How can a small helical protein hold on to a surface where long, flexible, charged side chains lie beside nonpolar ones? Covering a nonpolar group is usually favorable, but covering a charge strips away its water, a cost that needs repaying. This site on the esterase pigG from Monascus ruber poses that problem to a 65-residue minibinder, which meets it with two helices.

Target sequence: MPANRSSDDSTLHLPRILCLHGGGTNARIFRAQCRILTRYLSTAFRLCFAEAPFLSQPGPDVTSVYKEFGPFKRWLRSSARDHPEIDPALATEAIDASLRDAMDEDDRRGATGEWAGLLGFSQGAKMCASLLLRQQVRDATRTSPSARDGPNWRFAVLLAGRGPLVSLDPACLTSPAVVDAGGIAMTAFPDERLLAAGTAHVLRLPTVHVHGMLDPGLEEHRKLLAQYCEEGTARVMEWEGNHRVPIKTKDVVALVGHVLEVATETGVLQRRI

Starting binder sequence: NIKEKKKEVYKIYLKKLRVLFRQIKYYEDDGKGSLEEKEIVADLWKQLEILDKEYEMAMNYLDEQ

Modelled complex:
Amino acid sequence: MPANRSSDDSTLHLPRILCLHGGGTNARIFRAQCRILTRYLSTAFRLCFAEAPFLSQPGPDVTSVYKEFGPFKRWLRSSARDHPEIDPALATEAIDASLRDAMDEDDRRGATGEWAGLLGFSQGAKMCASLLLRQQVRDATRTSPSARDGPNWRFAVLLAGRGPLVSLDPACLTSPAVVDAGGIAMTAFPDERLLAAGTAHVLRLPTVHVHGMLDPGLEEHRKLLAQYCEEGTARVMEWEGNHRVPIKTKDVVALVGHVLEVATETGVLQRRI
Amino acid sequence: NIKEKKKEVYKIYLKKLRVLFRQIKYYEDDGKGSLEEKEIVADLWKQLEILDKEYEMAMNYLDEQ
């Protein structure tokens, strides 16, 4: 069952954000991690949590609180030793099926709002950015707006996100800066010459980047922003935290502010916020 | 000292969080989805909200010492 429960029935009509957990966790855990953010967004957005399709060992962000709440799941391979090889097309199909299952279940619960945004943490943030890239590539080749199959994502919120971006459509593999969905998700970014060779990997859709200043991965988070996002399209929040979803009121209010601003800029919300 | 008091407050917070989340998981996984069970889960999420507020208040107090 999705982690989205009846306690947020007042959000059934609101535009929706699909939330993707980190590697080696699950939707139930991510819903708990986002509980304060969900509350502060609940006047403007309904948050819905998707579960990744592949079993995993517990990830590095599974704290002592969550160790007993498996099974743990992943979107991507990060270890050749622990994560079996898979055809990229099959990996993409499984990922899309999991996202569709979450969205369909929320529709069955009576929700009617537009699927407007993505939100992800760590590996989930990489997935959200990669979904935006796929949409951008598909939009560039589409001859009619009515030909769209699936949601029209207006923005993504990227918590502790890192590159490289992953191809979720063969058309996205025209850049050496984008890797396939069946490979090992790299921890190192492509050579700067590969990144400078063109702009096919560069996101032009709006993003909100959330960087913990105490996070060991901060440099990688800043590199995703610098190397995969067109100047002027991204908003950045750097907060005094580690590799976690913000929970302090000050930090959550700041993050919510960025989300509401990008939602207004993209037309998802009217200026009543 | 304040640093050690903060560690103790955080440790207690995590223990309480784990208990509440375990209860939520139990009713969500084992339940039949009855109205009574849905109300129990809603109350547990409300208790989590209260726990989060109490934790933040305690940490704010210690920051002011």

All structures and outcomes here are computed predictions, with nothing measured at the bench. Each variant is built on the running best and compared with it.

Q: Binder Arg22, in the first helix, forms a salt bridge with target Glu68. What does Arg22 to Met do?

A: The modelled interaction gets stronger, and the mutation is kept. Met22 rests against target Glu68 and Phe69, while binder Arg18 takes over the salt bridge. The binder probably benefits from adding nonpolar contact while still giving the target's charge a partner.

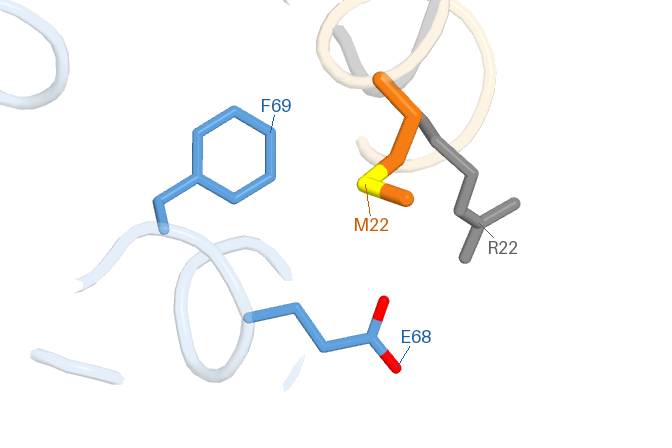
Arg22 to Met beside target Glu68 and Phe69, with the old side chain gray, the new one orange and target residues blue. Throughout, dashed lines are the polar contacts of just the one model drawn; the text goes by what most predictions agree on, which may be fewer bonds.

Q: With binder Met22 lying against target Glu68 and Phe69, what follows from Met22 to Pro?

A: This variant is predicted to bind far worse, so Met22 stays. No reliable bound arrangement emerges. Proline lacks the backbone hydrogen that a helix needs for its hydrogen bonds, so it probably distorts this stretch of the binder.

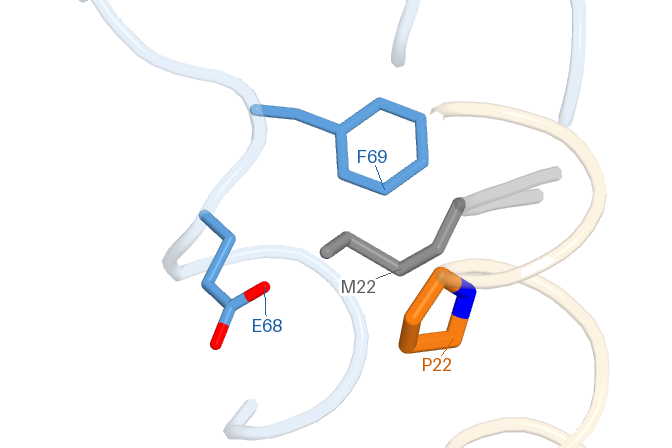
Met22 to Pro, with target Glu68 and Phe69.

Q: Binder Met59, in the second helix, makes no consistent contact with the target. Does Met59 to Asp matter?

A: The predicted effect is positive, and Asp59 joins the running best. It forms a salt bridge with target Lys248, which likely explains the gain: a previously idle position now complements a nearby charge. Binder Tyr10, Tyr13 and Leu17 also gain packing, though Met22 loses touch with target Phe69.

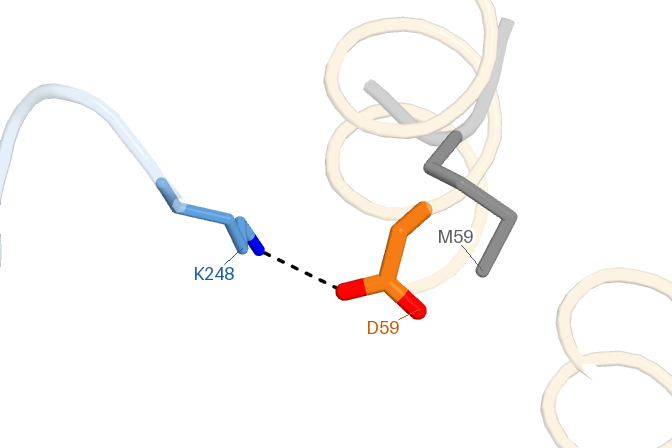
Met59 to Asp, with target Lys248.

Q: Binder Phe21 touches target Ala32, Arg35, Val65, Tyr66 and Phe69, and binder Leu48 touches target Arg35. What about Phe21 to Met together with Leu48 to Ile?

A: The pair is expected to help, and both mutations are carried forward. Met21 confines itself to target Val65, Tyr66 and Phe69, and Ile48 keeps the contact with target Arg35. Binder Lys25 also no longer sits near the like charge of target Arg28. Flexible methionine may fit the loop better than a rigid ring, but the credit cannot be assigned to either mutation alone.

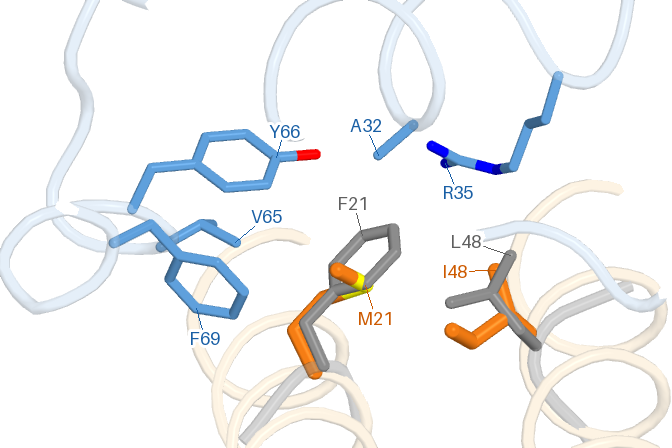
Phe21 to Met and Leu48 to Ile, with target Ala32, Arg35, Val65, Tyr66 and Phe69.

Q: Binder Lys25 leans on target Glu68 and Phe69, while binder Glu28 pairs with target Arg28 and hydrogen bonds to the backbone of target Met1. How do Lys25 to Asp and Glu28 to Ser fare?

A: The modelled interaction gets weaker, and neither is kept. Asp25 does form a salt bridge with target Arg28, but Ser28 has no lasting contact and binder Asp29 loses its own bridge to that arginine. The new pairing apparently fails to repay what is given up.

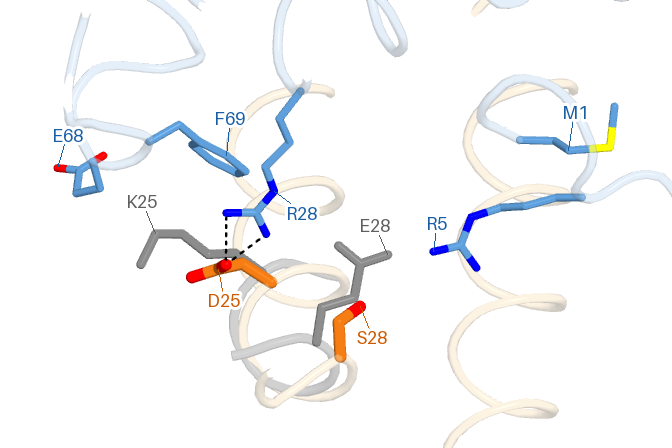
Lys25 to Asp and Glu28 to Ser, with target Met1, Arg28, Glu68 and Phe69.

Q: Besides its salt bridge to target Glu68, binder Arg18 touches target Val65 and hydrogen bonds to the backbone of target Ser64. What comes of Arg18 to His?

A: Predicted binding is about the same, and the running best keeps Arg18. His18 sits against target Ser64 and Val65 and hydrogen bonds to Glu68. That polar contact seems an adequate substitute for the salt bridge.

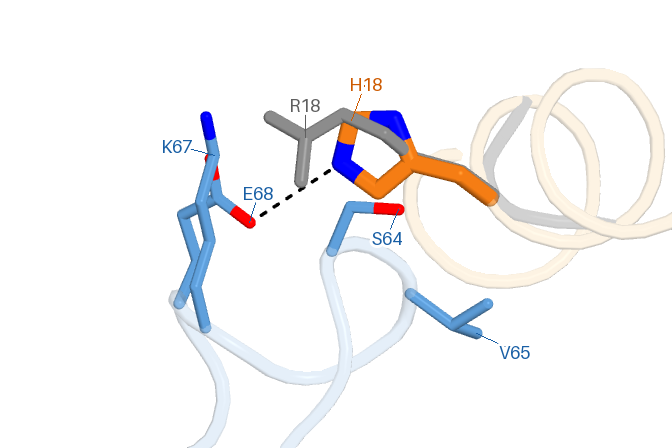
Arg18 to His, with target Ser64, Val65, Lys67 and Glu68.

Q: In the second helix, binder Glu49 lies against target Arg39, and binder Asp52 forms a salt bridge with target Arg35 while touching Ile36. What happens with Glu49 to His and Asp52 to Lys?

A: The predicted effect is strongly negative, and both are dropped. The binder no longer has a well-defined placement. Putting a positive charge where an acid paired with arginine is a plausible cause, although the histidine may contribute.

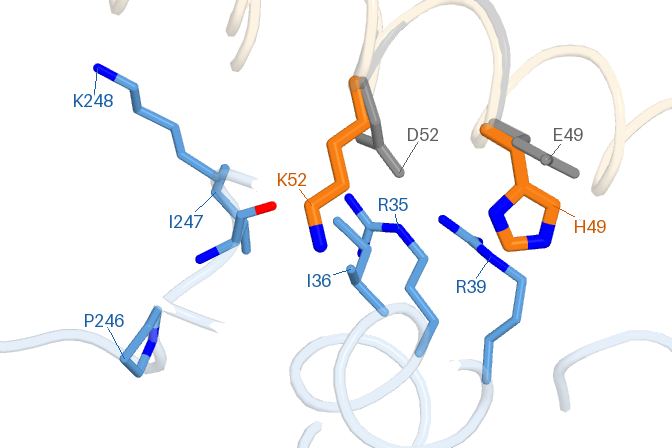
Glu49 to His and Asp52 to Lys, overlaid on the earlier pose, with target Arg35, Ile36, Arg39 and Lys248.

Q: Binder Tyr55 rests on target Ile247 and Lys248, one helical turn from where binder Asp52 meets target Arg35 and Ile36. What about Asp52 to Ser with Tyr55 to Phe?

A: Together they are expected to hurt badly, so the running best stands. The prediction settles on no dependable complex. Serine lacks aspartate's charge, whereas phenylalanine preserves the ring, so the lost salt bridge is the likelier cause. A role for the tyrosine hydroxyl cannot be excluded.

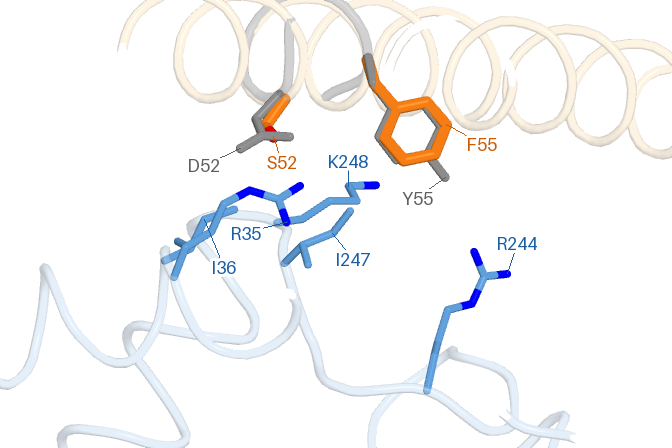
Asp52 to Ser and Tyr55 to Phe, overlaid on the earlier pose, with target Arg35, Ile36, Ile247 and Lys248.

Q: Binder Leu17, in the first helix, touches target Val65. How does Leu17 to Lys turn out?

A: The modelled interaction gets much weaker, and leucine stays. The binder cannot be placed with any certainty. Lysine probably pays to bring its charge against a nonpolar valine, and nearby target Arg35 may repel it as well.

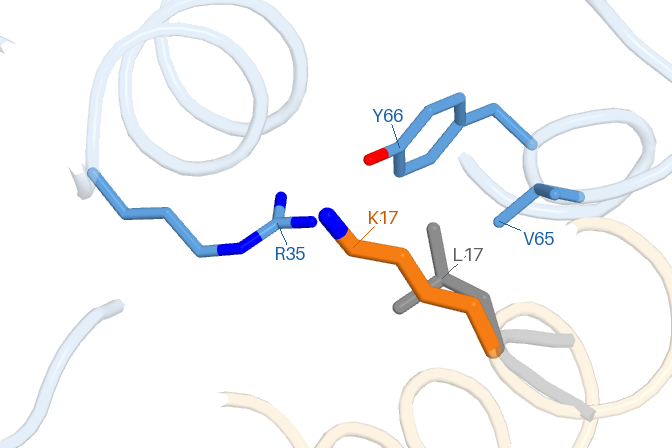
Leu17 to Lys, overlaid on the earlier pose, with target Arg35, Val65 and Tyr66.

Q: Binder Tyr10, earlier in that helix, lies against target Arg244 and hydrogen bonds to it. What is the effect of Tyr10 to Ile?

A: The predicted effect is roughly neutral, and Tyr10 is retained. Ile10 makes no regular contact with the target, which suggests that the tyrosine's interactions add little overall. A hydrogen bond may be worth no more than the bonds to water that it replaces.

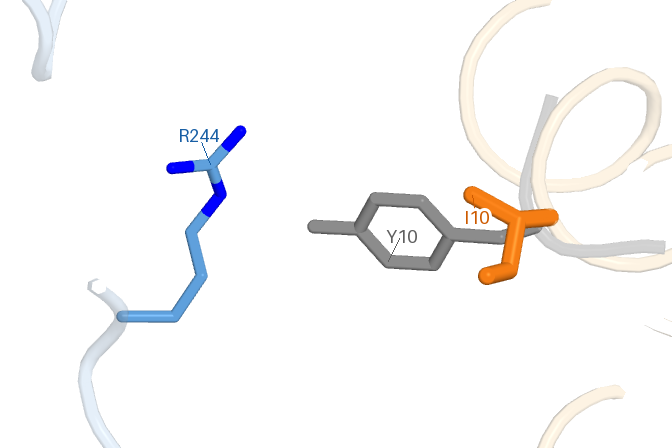
Tyr10 to Ile, with target Arg244.

Q: Binder Trp45, in the second helix, spreads across target Met1, Pro2, Ala32 and Arg35, and binder Lys25 touches target Glu68 and Phe69. What do Lys25 to Ala and Trp45 to Glu do?

A: The variant is predicted to bind much worse and is set aside. Ala25 only grazes target Arg28, and Glu45 trades the tryptophan's contacts for a salt bridge with target Arg5. Lost packing probably outweighs the new charge pair, though each mutation's share is unknown.

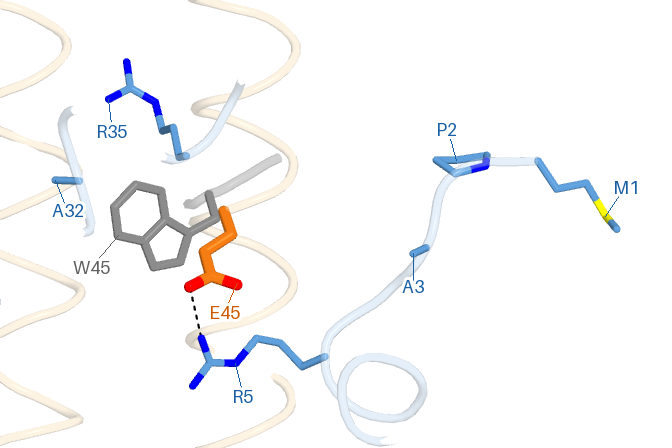
Trp45 to Glu, with target Met1, Pro2, Arg5, Ala32 and Arg35.

Q: Binder Arg18 engages target Ser64, Val65 and Glu68. Binder Glu56 touches target Lys248 and hydrogen bonds to the side chain and backbone of target Thr249. What about Arg18 to Glu with Glu56 to Leu?

A: This combination is expected to hurt and is not adopted. Glu18 keeps only the contact with target Val65, and Leu56 only that with target Lys248. Either loss could matter, since glutamate cannot form a salt bridge with another acid and leucine's side chain cannot hydrogen bond.

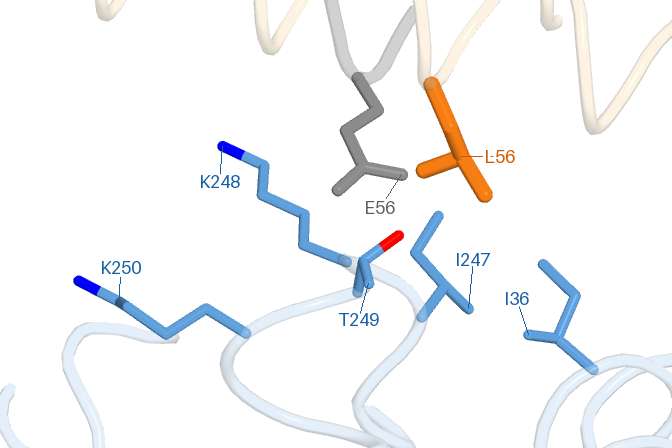
Glu56 to Leu, with target Ile247, Lys248, Thr249 and Lys250.

Q: Binder Tyr10 meets target Arg244, and binder Leu17 meets target Val65. Where do Tyr10 to Phe and Leu17 to Met lead?

A: The modelled interaction is essentially unchanged, and the running best stays as it is. Phe10 still lies against target Arg244, without the hydrogen bond, and Met17 still reaches target Val65. Set beside the lysine result, this suggests that position 17 needs nonpolar character more than one exact shape.

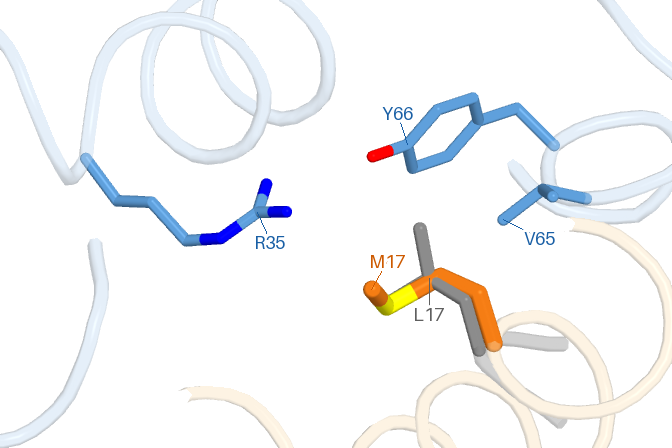
Leu17 to Met, with target Arg35, Val65 and Tyr66.

Q: Binder Ile48 sits against target Arg35. What does Ile48 to Gln bring?

A: The predicted effect is negative, so Ile48 remains. Gln48 keeps the packing and even adds a hydrogen bond to that arginine, so the contacts do not explain the result. Perhaps partly burying a polar amide costs more than the bond returns.

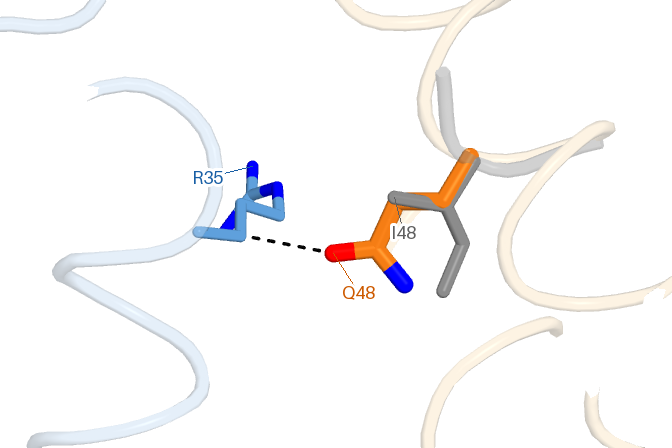
Ile48 to Gln, with target Arg35.

Q: Binder Asp52 contacts target Arg35 and Ile36, and binder Asn60 hydrogen bonds to target Lys248. How do Asp52 to Tyr and Asn60 to Gln compare?

A: The result is predicted to bind far worse, and neither is kept. Tyr52 touches target Ile36 and Ile247 and hydrogen bonds to the backbone of Ala32, while Gln60 finds no stable partner. Target Arg35 gains a salt bridge to binder Glu49 but loses its bonds to binder Asp52 and Tyr13. Every replacement of Asp52 accompanies a large setback, which points to its importance, though it is never changed alone.

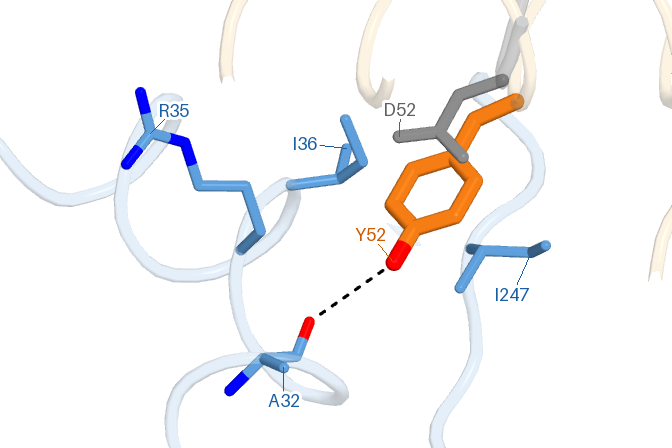
Asp52 to Tyr, with target Ala32, Arg35, Ile36 and Ile247.

Q: Binder Met21 covers target Val65, Tyr66 and Phe69, and binder Asp59 pairs with target Lys248. What follows from Met21 to Leu and Asp59 to Gln?

A: The modelled interaction gets far weaker, and both are discarded. Leu21 keeps target Tyr66 and Phe69 but exchanges Val65 for Ala32, Gln59 loses the salt bridge, and binder Tyr10 leaves target Arg244. The earlier benefit of Asp59 suggests that its loss matters, and leucine's branched shape may add to the cost.

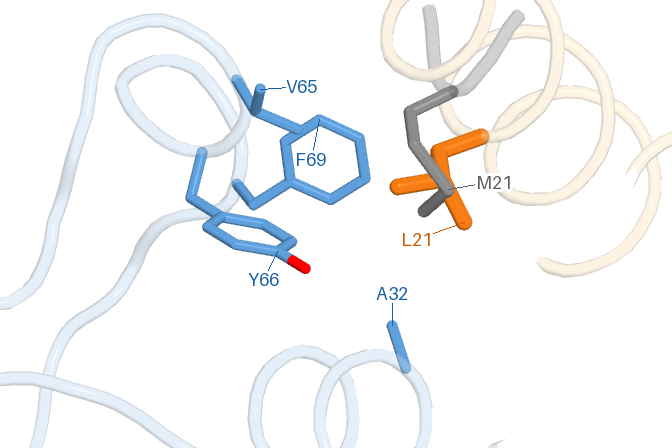
Met21 to Leu, with target Ala32, Val65, Tyr66 and Phe69.

Q: Binder Glu28 bonds to target Arg28 and the backbone of target Met1. What does Glu28 to Trp do?

A: It is expected to hurt greatly, and glutamate stays. Trp28 merely brushes target Arg28, with both the salt bridge and the hydrogen bond gone. An aromatic ring can stack on arginine, but here it appears to be a poor replacement for a negative charge.

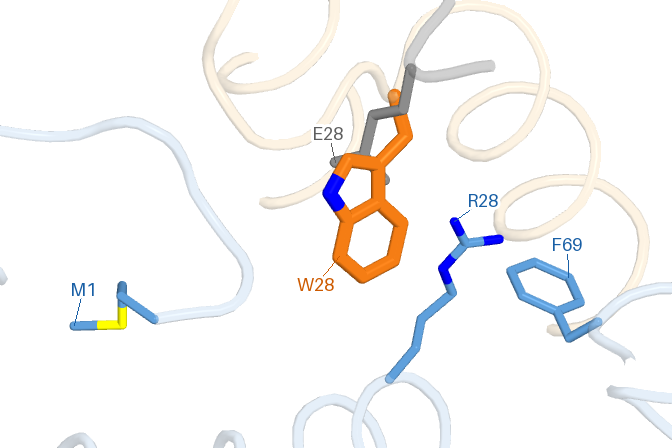
Glu28 to Trp, with target Met1, Arg28 and Phe69.

The best design overall carries Arg22 to Met, Met59 to Asp, Phe21 to Met and Leu48 to Ile. It is predicted to bind far better than the start, with a confidently modelled interface.

Final binder sequence: NIKEKKKEVYKIYLKKLRVLMMQIKYYEDDGKGSLEEKEIVADLWKQIEILDKEYEMADNYLDEQ

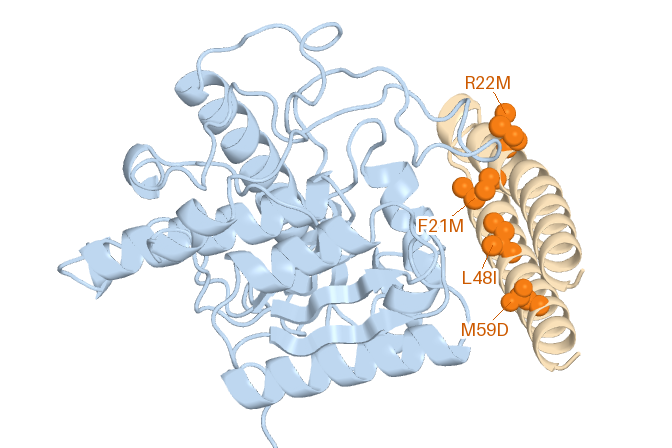
The whole final complex, with the target pale blue, the binder pale orange and side chains that differ from the start as orange spheres.

What, then, does this target want? The predictions favor acids facing its positive charges: binder Glu28 and Asp29 at target Arg28, binder Asp52 at target Arg35, and binder Asp59 at target Lys248. Single mutations support Glu28 and Asp59, while the case for Asp52 rests on paired ones.

They also favor nonpolar side chains along the target loop from Val65 to Phe69, with leucine or methionine at binder position 17 and methionine at 21 and 22. Against target Arg35, they prefer binder Ile48 to glutamine. Paired mutations suggest keeping the broad ring of binder Trp45 and the hydrogen bonds of binder Glu56. There is more freedom at binder position 10, and position 18 accepts arginine or histidine.

The predictions argue against proline within the first helix, a positive charge at binder position 17, and giving up a well-placed acid for bulk or a neutral group.